Reading the interface of a minibinder for the toxin RelG

Target, the bacterial toxin RelG: MAYSISYHRLVKSEDIPKLDSAIKTRIKKAIETRLMVAPEKYGEPLRKTLKGYWKLRVGDYRVVFRVEGDEITVLGIRHRRDIYKVMTEGRTQR

Starting binder, 65 residues: QEEEEEEREDLALVLNPMFEMSIPYVKSPRKREEFRRRAIRLLANPNAPVKELRELYLEIEKALQ

Backbone model:
Amino acid sequence: MAYSISYHRLVKSEDIPKLDSAIKTRIKKAIETRLMVAPEKYGEPLRKTLKGYWKLRVGDYRVVFRVEGDEITVLGIRHRRDIYKVMTEGRTQR
Amino acid sequence: QEEEEEEREDLALVLNPMFEMSIPYVKSPRKREEFRRRAIRLLANPNAPVKELRELYLEIEKALQ
């Protein structure tokens, strides 16, 4: 059974545009060749309290996603360095 | 120790997008502001106590029900 991929609108509008072309291509390929084929084989489940959340490691980037039935929803694409910086940027949307 | 750091990273990975994707949909304005303030404080600290990160995640999830 094939999996479908959807991206949360903020991932499309905020996370993806910040990626340079080379990293964007690597992450897209990893999603298509790994997550769409077998997300539970290539993804790592997060700790028990985060039931239903998964991560995929692509170099220093992390792709956070959920799997519901045959649908994968990408919720974040962040460099490890930026995980603790998003809240301290001077521009948070209201 | 390494297990704790992995759990902290996992919680931060989820809480980071929740700041924009989940907290704004909490019905109580007071809870939204409380959650926002706690998230900002905890995510600015790479050594944030795992217990506090976990409690924040669980409280947000409960408030969204």
């Amino acid at each position: 059974m094939a999996y479908s991929i959807s991206y949360h609108r903020l991932v499309k509008s905020e996370d993806i545009p910040k990626l340079d072309s080379a990293i964007k291509t690597r992450i897209k390929k990893a999603i298509e060749t790994r997550l769409m084929v077998a997300p539970e084989k290539y993804g790592e489940p997060l700790r028990k309290t985060l039931k239903g959340y998964w991560k995929l490691r692509v170099g220093d980037y992390r792709v956070v996603f959920r799997v519901e039935g045959d649908e994968i929803t990408v919720l974040g694409i962040r460099h490890r360095r930026d995980i603790y910086k998003v809240m301290t940027e001077g521009r948070t949307q209201r | 120790q390494e297990e704790e750091e992995e759990e902290r990273e996992d919680l931060a990975l989820v809480l980071n997008p929740m700041f924009e994707m989940s907290i704004p949909y909490v019905k109580s304005p007071r809870k939204r502001e409380e959650f926002r303030r706690r998230a900002i404080r905890l995510l600015a600290n790479p050594n944030a106590p795992v217990k506090e990160l976990r409690e924040l995640y669980l409280e947000i999830e409960k408030a969204l029900q």

The site combines nonpolar target residues, including Leu46, Leu50, Val64, Leu75, Ile83 and Met87, with positive ones such as Lys55, Arg57, Arg62 and Arg78. The binder has three helices and makes most of its contacts through the first. Below, target residues are marked as such, and all others belong to the binder. Nothing here was measured, as structures and binding outcomes alike come from a model.

1. Problem: What does N45D + Y57F, in a loop and helix 3, do to the starting design? Solution: Predicted binding is about the same, so the start is kept. Phe57 lies against target Thr49, Leu50 and Tyr53 as tyrosine does, suggesting that the hydroxyl is dispensable. Asp45, like the asparagine it replaces, only grazes target Tyr84.

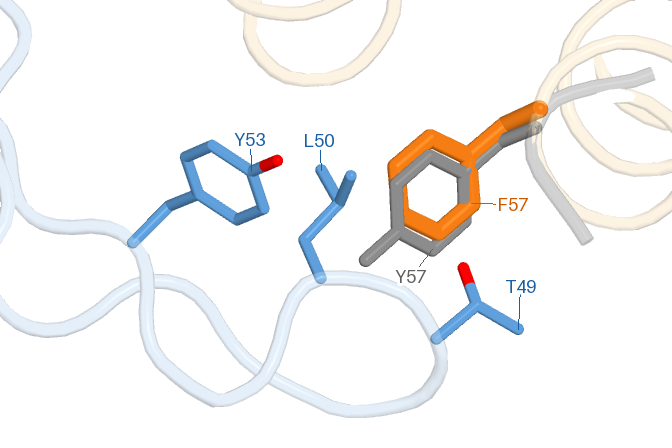
Y57F beside target Thr49, Leu50 and Tyr53, with the old side chain gray, the new one orange and target residues blue. In every panel, a dashed line is a polar contact in that particular model; a bond that most other predictions lack is treated as absent in the text.

2. Problem: How does N16T + P17I, in helix 1, compare with the start? Solution: This mutant is predicted to bind more tightly and becomes the best design so far. Pro17 hardly reaches target Leu75, whereas Ile17 settles against target Val64, Leu75 and Gly76. Thr16 keeps a hydrogen bond to target Arg78 but trades one to the backbone of target Ile83 for packing. Isoleucine plausibly helps by covering nonpolar surface and suiting a helix better than proline, though neither swap is tested alone.

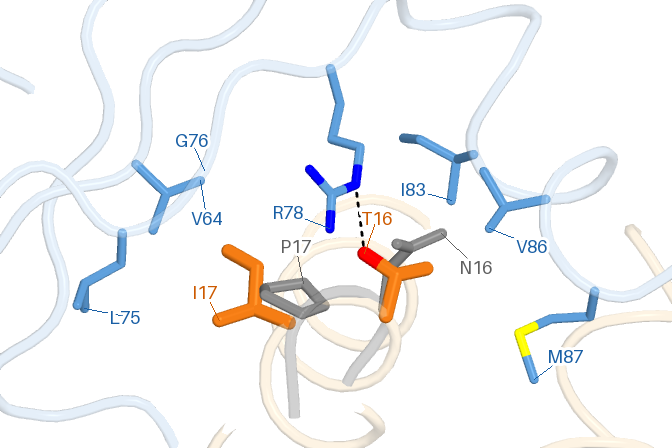
N16T + P17I with target Val64, Leu75, Gly76, Arg78 and Ile83.

3. Problem: What follows from L13I + F19R, also in helix 1? Solution: Predicted affinity falls, and the pair is dropped. Ile13 still meets target Arg62, Val64 and Ile83 but lacks leucine's contact with target Arg78. Arg19 gives up the phenyl ring's packing against target Met87, and Thr16 and Ile40 lose their contacts too. Either the altered branching or the missing ring could be responsible.

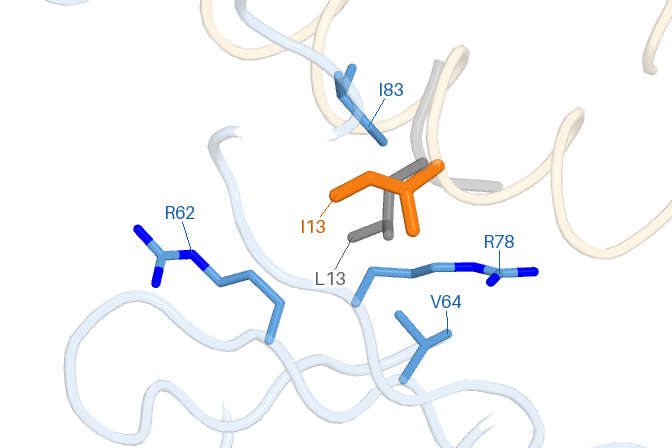
L13I among target Arg62, Val64, Arg78 and Ile83.

4. Problem: How does the binder respond to two aromatic swaps, E6W + F19Y? Solution: It is predicted to bind more weakly, so neither is kept. Trp6 rests against target Arg47 in place of glutamate's salt bridges to target Lys55 and Arg57, while Tyr19 preserves the contact with target Met87. Lost charge pairing is a reasonable explanation, although the added hydroxyl may also carry a cost.

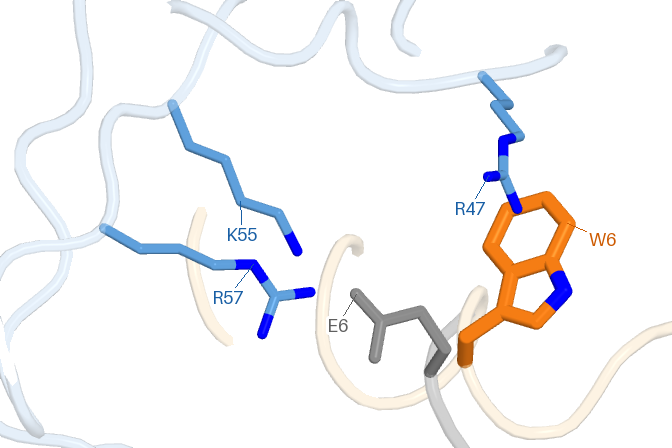
E6W with target Arg47, Lys55 and Arg57.

5. Problem: What happens with F19R + R36K, in helices 1 and 2? Solution: By the model, this mutant is less likely to bind, and it is set aside. Position 36 has no lasting target contact with either side chain. Arg19 only brushes target Met87, where Phe19 packs, and the Thr16 and Ile40 contacts vanish again. Two setbacks sharing F19R suggest that the methionine prefers a nonpolar neighbor.

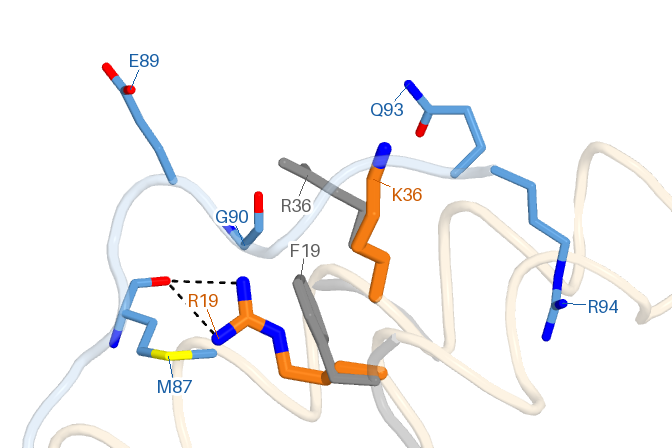
F19R + R36K with target Met87, Glu89, Gly90, Gln93 and Arg94.

6. Problem: Where does E6D + L13H leave the design? Solution: Predicted affinity holds level, and the best design so far stands. The shorter Asp6 keeps the salt bridge to target Arg57 but not to target Lys55. His13 meets the same target residues as leucine: Arg62, Val64, Arg78 and Ile83. Thr16 loses its contacts here too, so that loss alone is unlikely to explain the earlier setbacks.

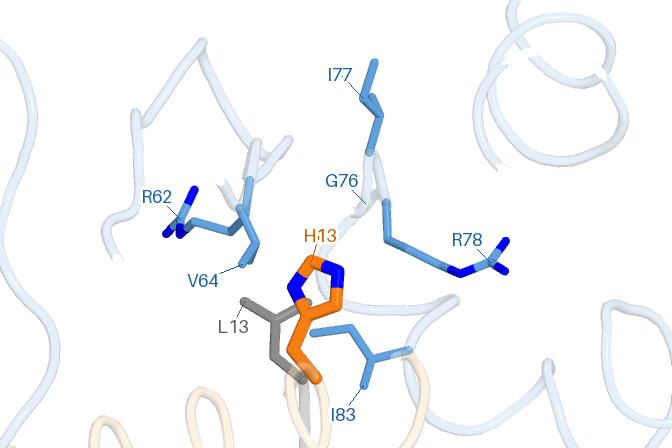
L13H among target Arg62, Val64, Arg78 and Ile83.

7. Problem: What is the effect of two polar swaps, L11E + I40T? Solution: They are predicted to weaken binding and are discarded. Leu11 lies against target Leu50 and Ile40 against target Met87, but neither replacement holds a steady contact. The binder also shifts, parting Asp10 from target Leu46 and Leu13 from target Val64. One or both nonpolar side chains probably help seat it.

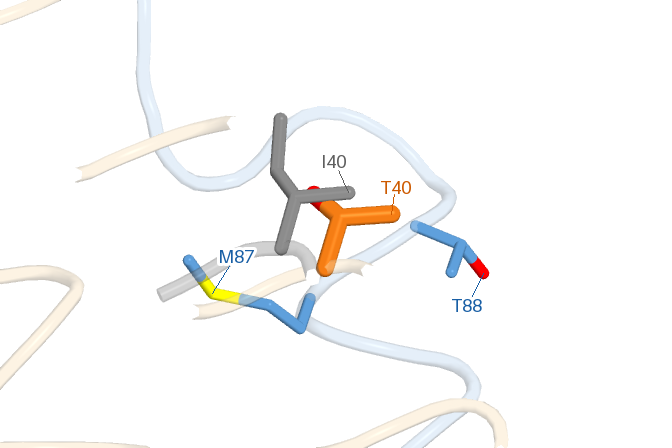
I40T beside target Met87 and Thr88.

8. Problem: How does A44Q + E61D, in helices 2 and 3, fare? Solution: Modelled binding hardly moves, and the swaps are not adopted. Ala44 skims target Thr88, and the longer glutamine adds only glancing contacts with target Tyr84 and Met87. Asp61 loses glutamate's faint touch on target Tyr53. Such marginal contacts seem to count for little in this design.

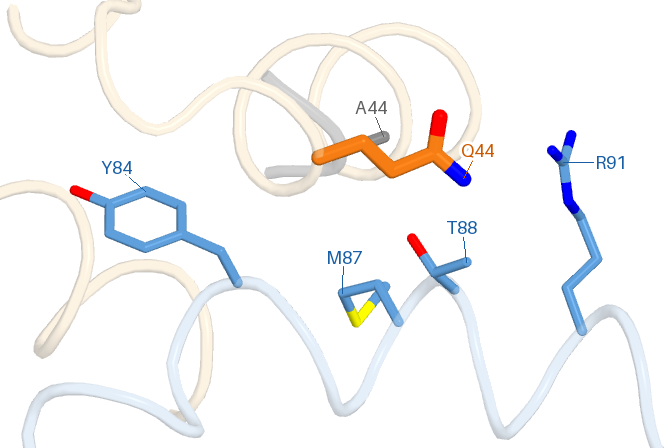
A44Q with target Tyr84, Met87, Thr88 and Arg91.

9. Problem: What comes of E7F + L43M, in helices 1 and 2? Solution: The mutant is predicted to bind about as well as the best design so far, which stays. Where Glu7 grazes target Lys48, Phe7 packs against target Lys48 and Leu50. Met43 keeps leucine's contact with target Met87 and adds target Tyr84, but Ile40 leaves the methionine. Extra contacts need not bring a net gain.

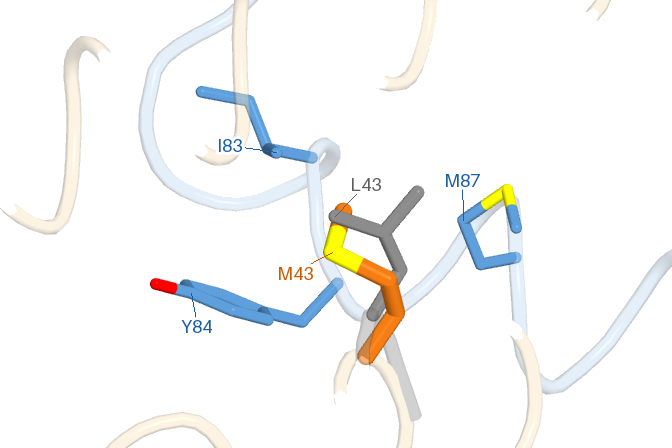
L43M beside target Ile83, Tyr84 and Met87.

10. Problem: What does the model make of D10M + R36Y? Solution: Predicted affinity falls steeply, and both swaps are dropped. Asp10 sits against target Leu46 and forms a salt bridge with target Lys55, which methionine cannot do. Arg36 has no steady contact to lose, making position 10 the likelier cause. The model cannot place this mutant reliably, so its new contacts are unknown.

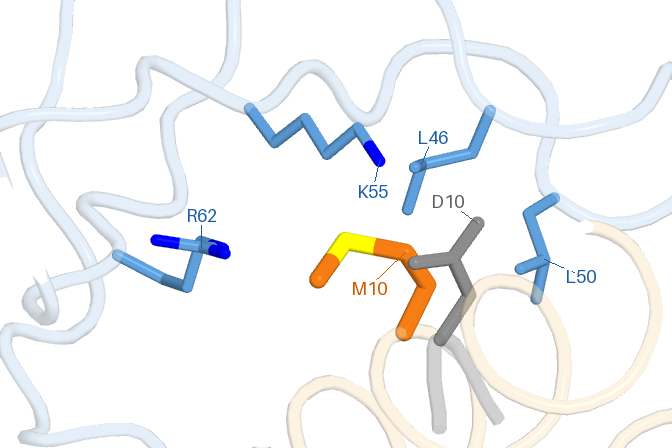
D10M with target Leu46, Leu50, Lys55 and Arg62.

11. Problem: How does M21I + Y57H, in helices 1 and 3, compare? Solution: Predicted binding is essentially unchanged, and the pair is not carried forward. Ile21 retains methionine's contacts with target His8 and Leu75 but misses target Leu10. His57 keeps the packing against target Thr49 and Leu50, and the hydrogen bond to that threonine's backbone, while losing target Tyr53. Both trimmed contacts appear expendable here.

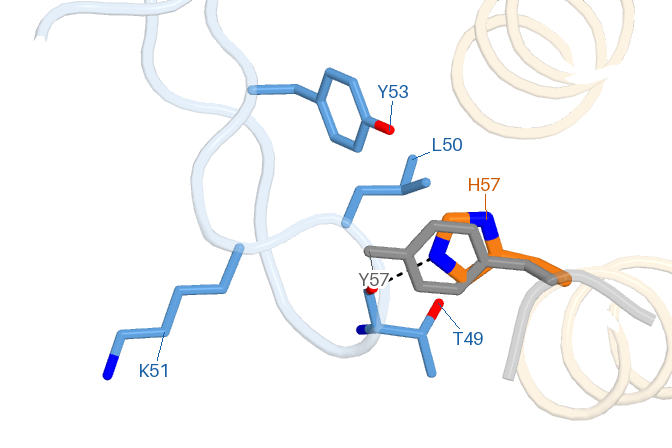
Y57H beside target Thr49, Leu50, Lys51 and Tyr53.

12. Problem: What results when L13F + R54Y introduces two rings? Solution: The mutant is predicted to bind far worse and is not kept. Leu13 nestles among target Arg62, Val64, Arg78 and Ile83, and Arg54 leans on target Thr49. After the swaps, no dependable bound arrangement emerges. Phenylalanine may be too bulky for a space that accepts the smaller histidine ring, but Tyr54 could also contribute.

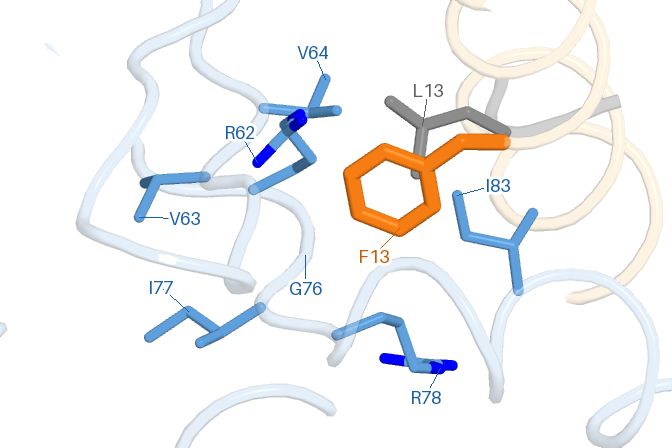
L13F among target Arg62, Val64, Gly76, Arg78 and Ile83.

13. Problem: What do the neighboring swaps D10T + L11I do? Solution: They are predicted to weaken binding greatly, so the best design so far remains. Ile11 still meets target Leu50, and Thr10 still meets target Leu46, but the salt bridge to target Lys55 becomes a hydrogen bond. Leu13 loses target Arg62, and Thr16 loses its contacts. The missing charge may matter, as may placing two beta-branched residues together in a helix.

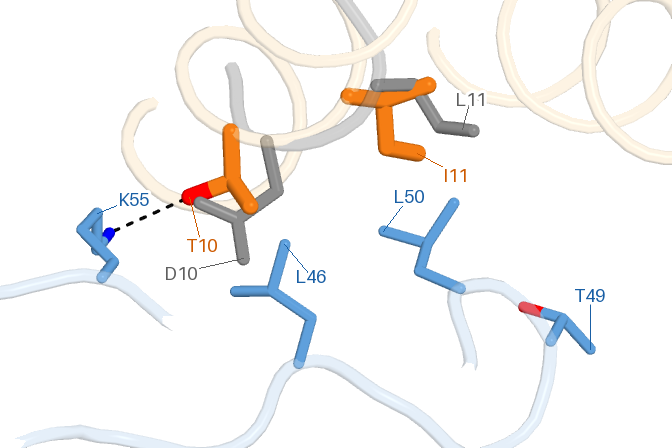
D10T + L11I with target Leu46, Thr49, Leu50 and Lys55.

14. Problem: How does D10F + L13Y, about a helical turn apart, turn out? Solution: By the model, binding becomes far less likely, and the mutant is discarded. Its position on the target is too uncertain to read contacts from. Phe10 cannot replace aspartate's salt bridge to target Lys55, and Tyr13 may crowd leucine's place beside target Arg62 and Val64. Either might be enough.

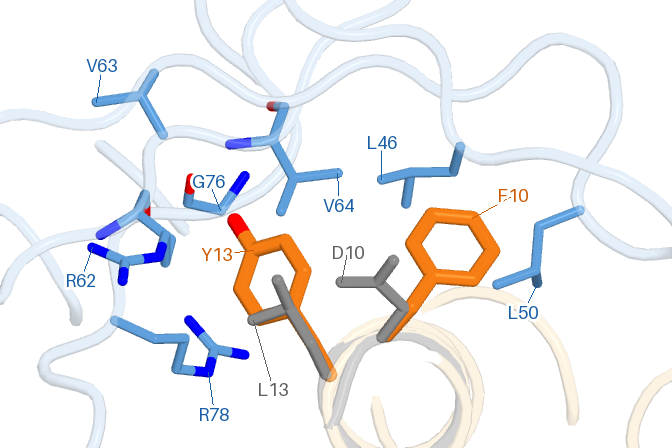
D10F + L13Y laid onto the earlier design's pose, with target Leu46, Leu50, Arg62, Val64 and Arg78.

15. Problem: What is the outcome of I17M + P46L, in helix 1 and a loop? Solution: This mutant is predicted to bind worse and is left behind. Met17 keeps target Val64 and Leu75 but exchanges target Gly76 for target Tyr53. Leu46, like proline, touches target Tyr84. Elsewhere, Glu9 gains salt bridges while Thr16 and Ile40 lose contacts. Isoleucine's compact shape may fit better, or proline may steady the loop, but the contacts do not settle it.

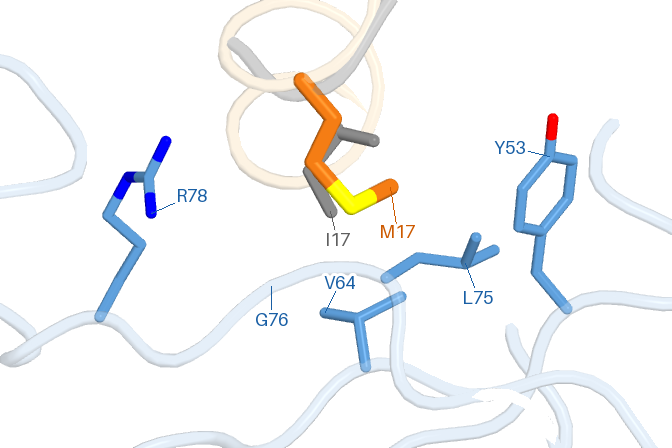
I17M with target Tyr53, Val64, Leu75, Gly76 and Arg78.

16. Problem: What happens when E6W + E20I replaces two glutamates in helix 1? Solution: Predicted affinity drops sharply, and neither swap survives. The model finds no trustworthy placement. Trp6 cannot form glutamate's salt bridges to target Lys55 and Arg57, whereas Glu20 has only a faint contact with target Leu10 to lose. Removing two negative charges may be costly against so positive a site.

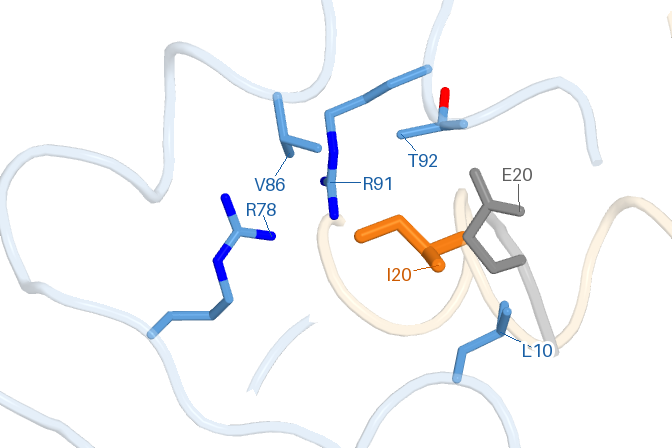
E20I with target Leu10, Arg78, Val86, Arg91 and Thr92.

17. Problem: How does D10Y + E20L fare? Solution: It is predicted to bind far more weakly and is rejected. The bound arrangement is again unresolved, and tyrosine lacks the charge that pairs Asp10 with target Lys55. Glu20 only skirts target Leu10, though a bulky nonpolar replacement might add to the harm. Every mutant lacking Asp10 suffers a large predicted loss, which implicates it even though each carries a second swap.

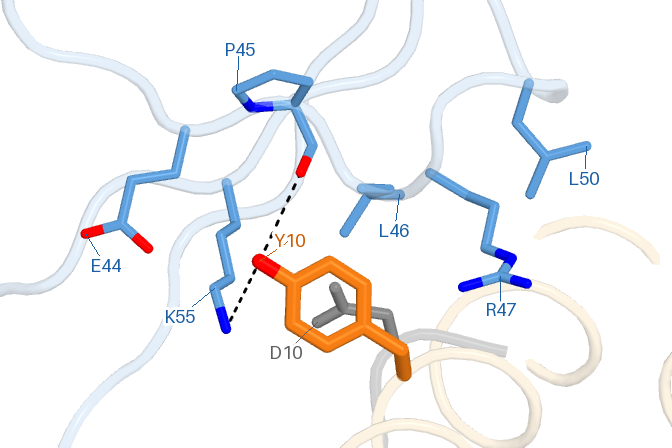
D10Y with target Glu44, Leu46, Arg47, Leu50 and Lys55.

18. Problem: What follows from the adjacent swaps E20A + M21N? Solution: Predicted affinity rises, making this the best design so far. Asn21 keeps methionine's contact with target His8 and trades packing against target Leu10 and Leu75 for a hydrogen bond to the latter's backbone. Ala20 only brushes target Leu10 and Arg78, and Pro46 leaves target Tyr84. The new hydrogen bond is a plausible source of the gain, though alanine may share the credit. A charge at position 20 appears unnecessary.

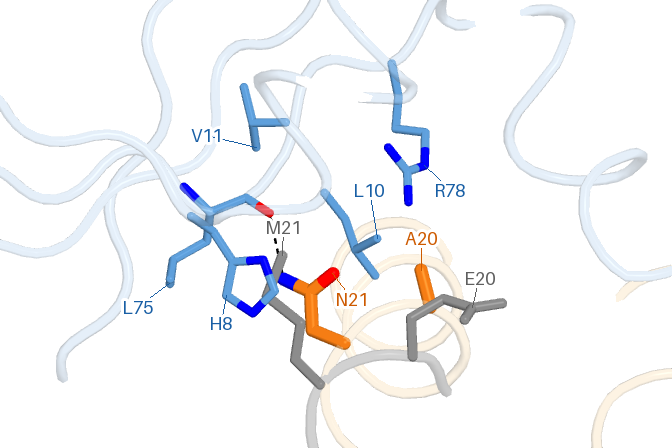
E20A + M21N with target His8, Leu10, Val11, Leu75 and Arg78.

19. Problem: What does T16N + Y57H do to this new design? Solution: The pair is predicted to strengthen binding, and both swaps are kept. The restored Asn16 retains threonine's hydrogen bond to target Arg78 and packing against target Ile83, adding hydrogen bonds to the backbone of target Asp82 and Ile83. His57 stays on target Thr49 and Leu50 but leaves target Tyr53, which now hydrogen-bonds to Glu61. Since Y57H also appears in a neutral mutant, asparagine's longer polar reach is the likelier explanation, though unproven.

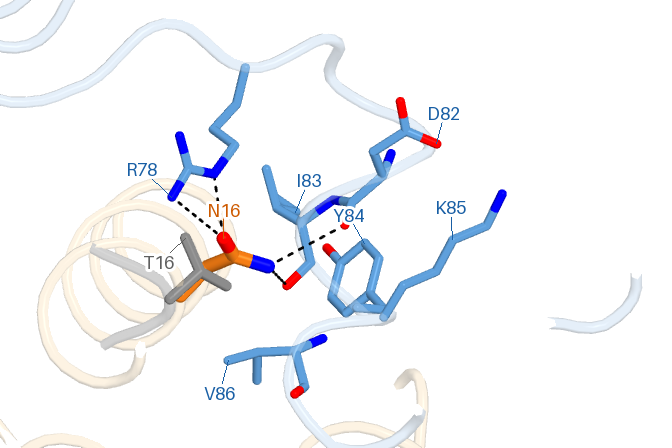
T16N with target Arg78, Asp82, Ile83 and Tyr84.

Mutant 19 is the best design overall and is predicted to bind far more tightly than the start. With position 16 back to asparagine, its net swaps are P17I + E20A + M21N + Y57H.

Final binder: QEEEEEEREDLALVLNIMFANSIPYVKSPRKREEFRRRAIRLLANPNAPVKELRELHLEIEKALQ

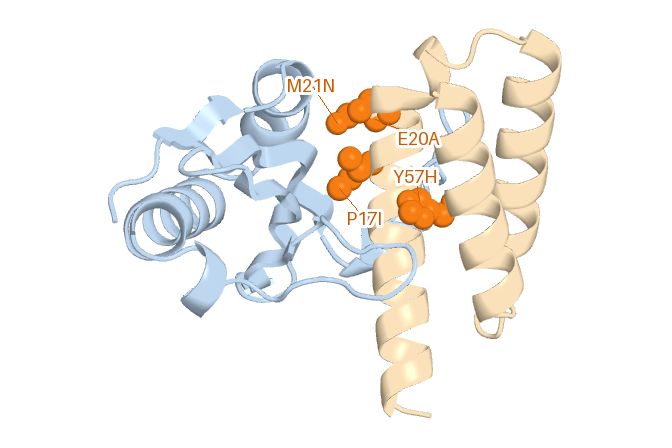
The final complex, with the target pale blue, the binder pale orange and side chains that differ from the start as orange spheres.

The predictions favor a binder whose first helix carries acids toward the target's positive residues and nonpolar side chains toward its hydrophobic patches. The strongest case is for Asp10 opposite target Lys55, supported by an acid at position 6 near target Arg57. Packing is served by Leu11 on target Leu50, Leu13 beside target Val64 and Ile83, Ile17 over target Val64 and Leu75, and Phe19 and Ile40 on target Met87. Asparagines at positions 16 and 21 add hydrogen bonds to the target's backbone. Position 20 accepts a small alanine, and position 57 accepts tyrosine, phenylalanine or histidine.

The predictions disfavor replacing Asp10, putting tryptophan at position 6, or putting phenylalanine or tyrosine at position 13. They also argue against charged or polar replacements such as Glu11, Arg19 and Thr40, and possibly against bulky nonpolar residues at position 20. Because all the swaps come in pairs, each of these preferences remains an inference.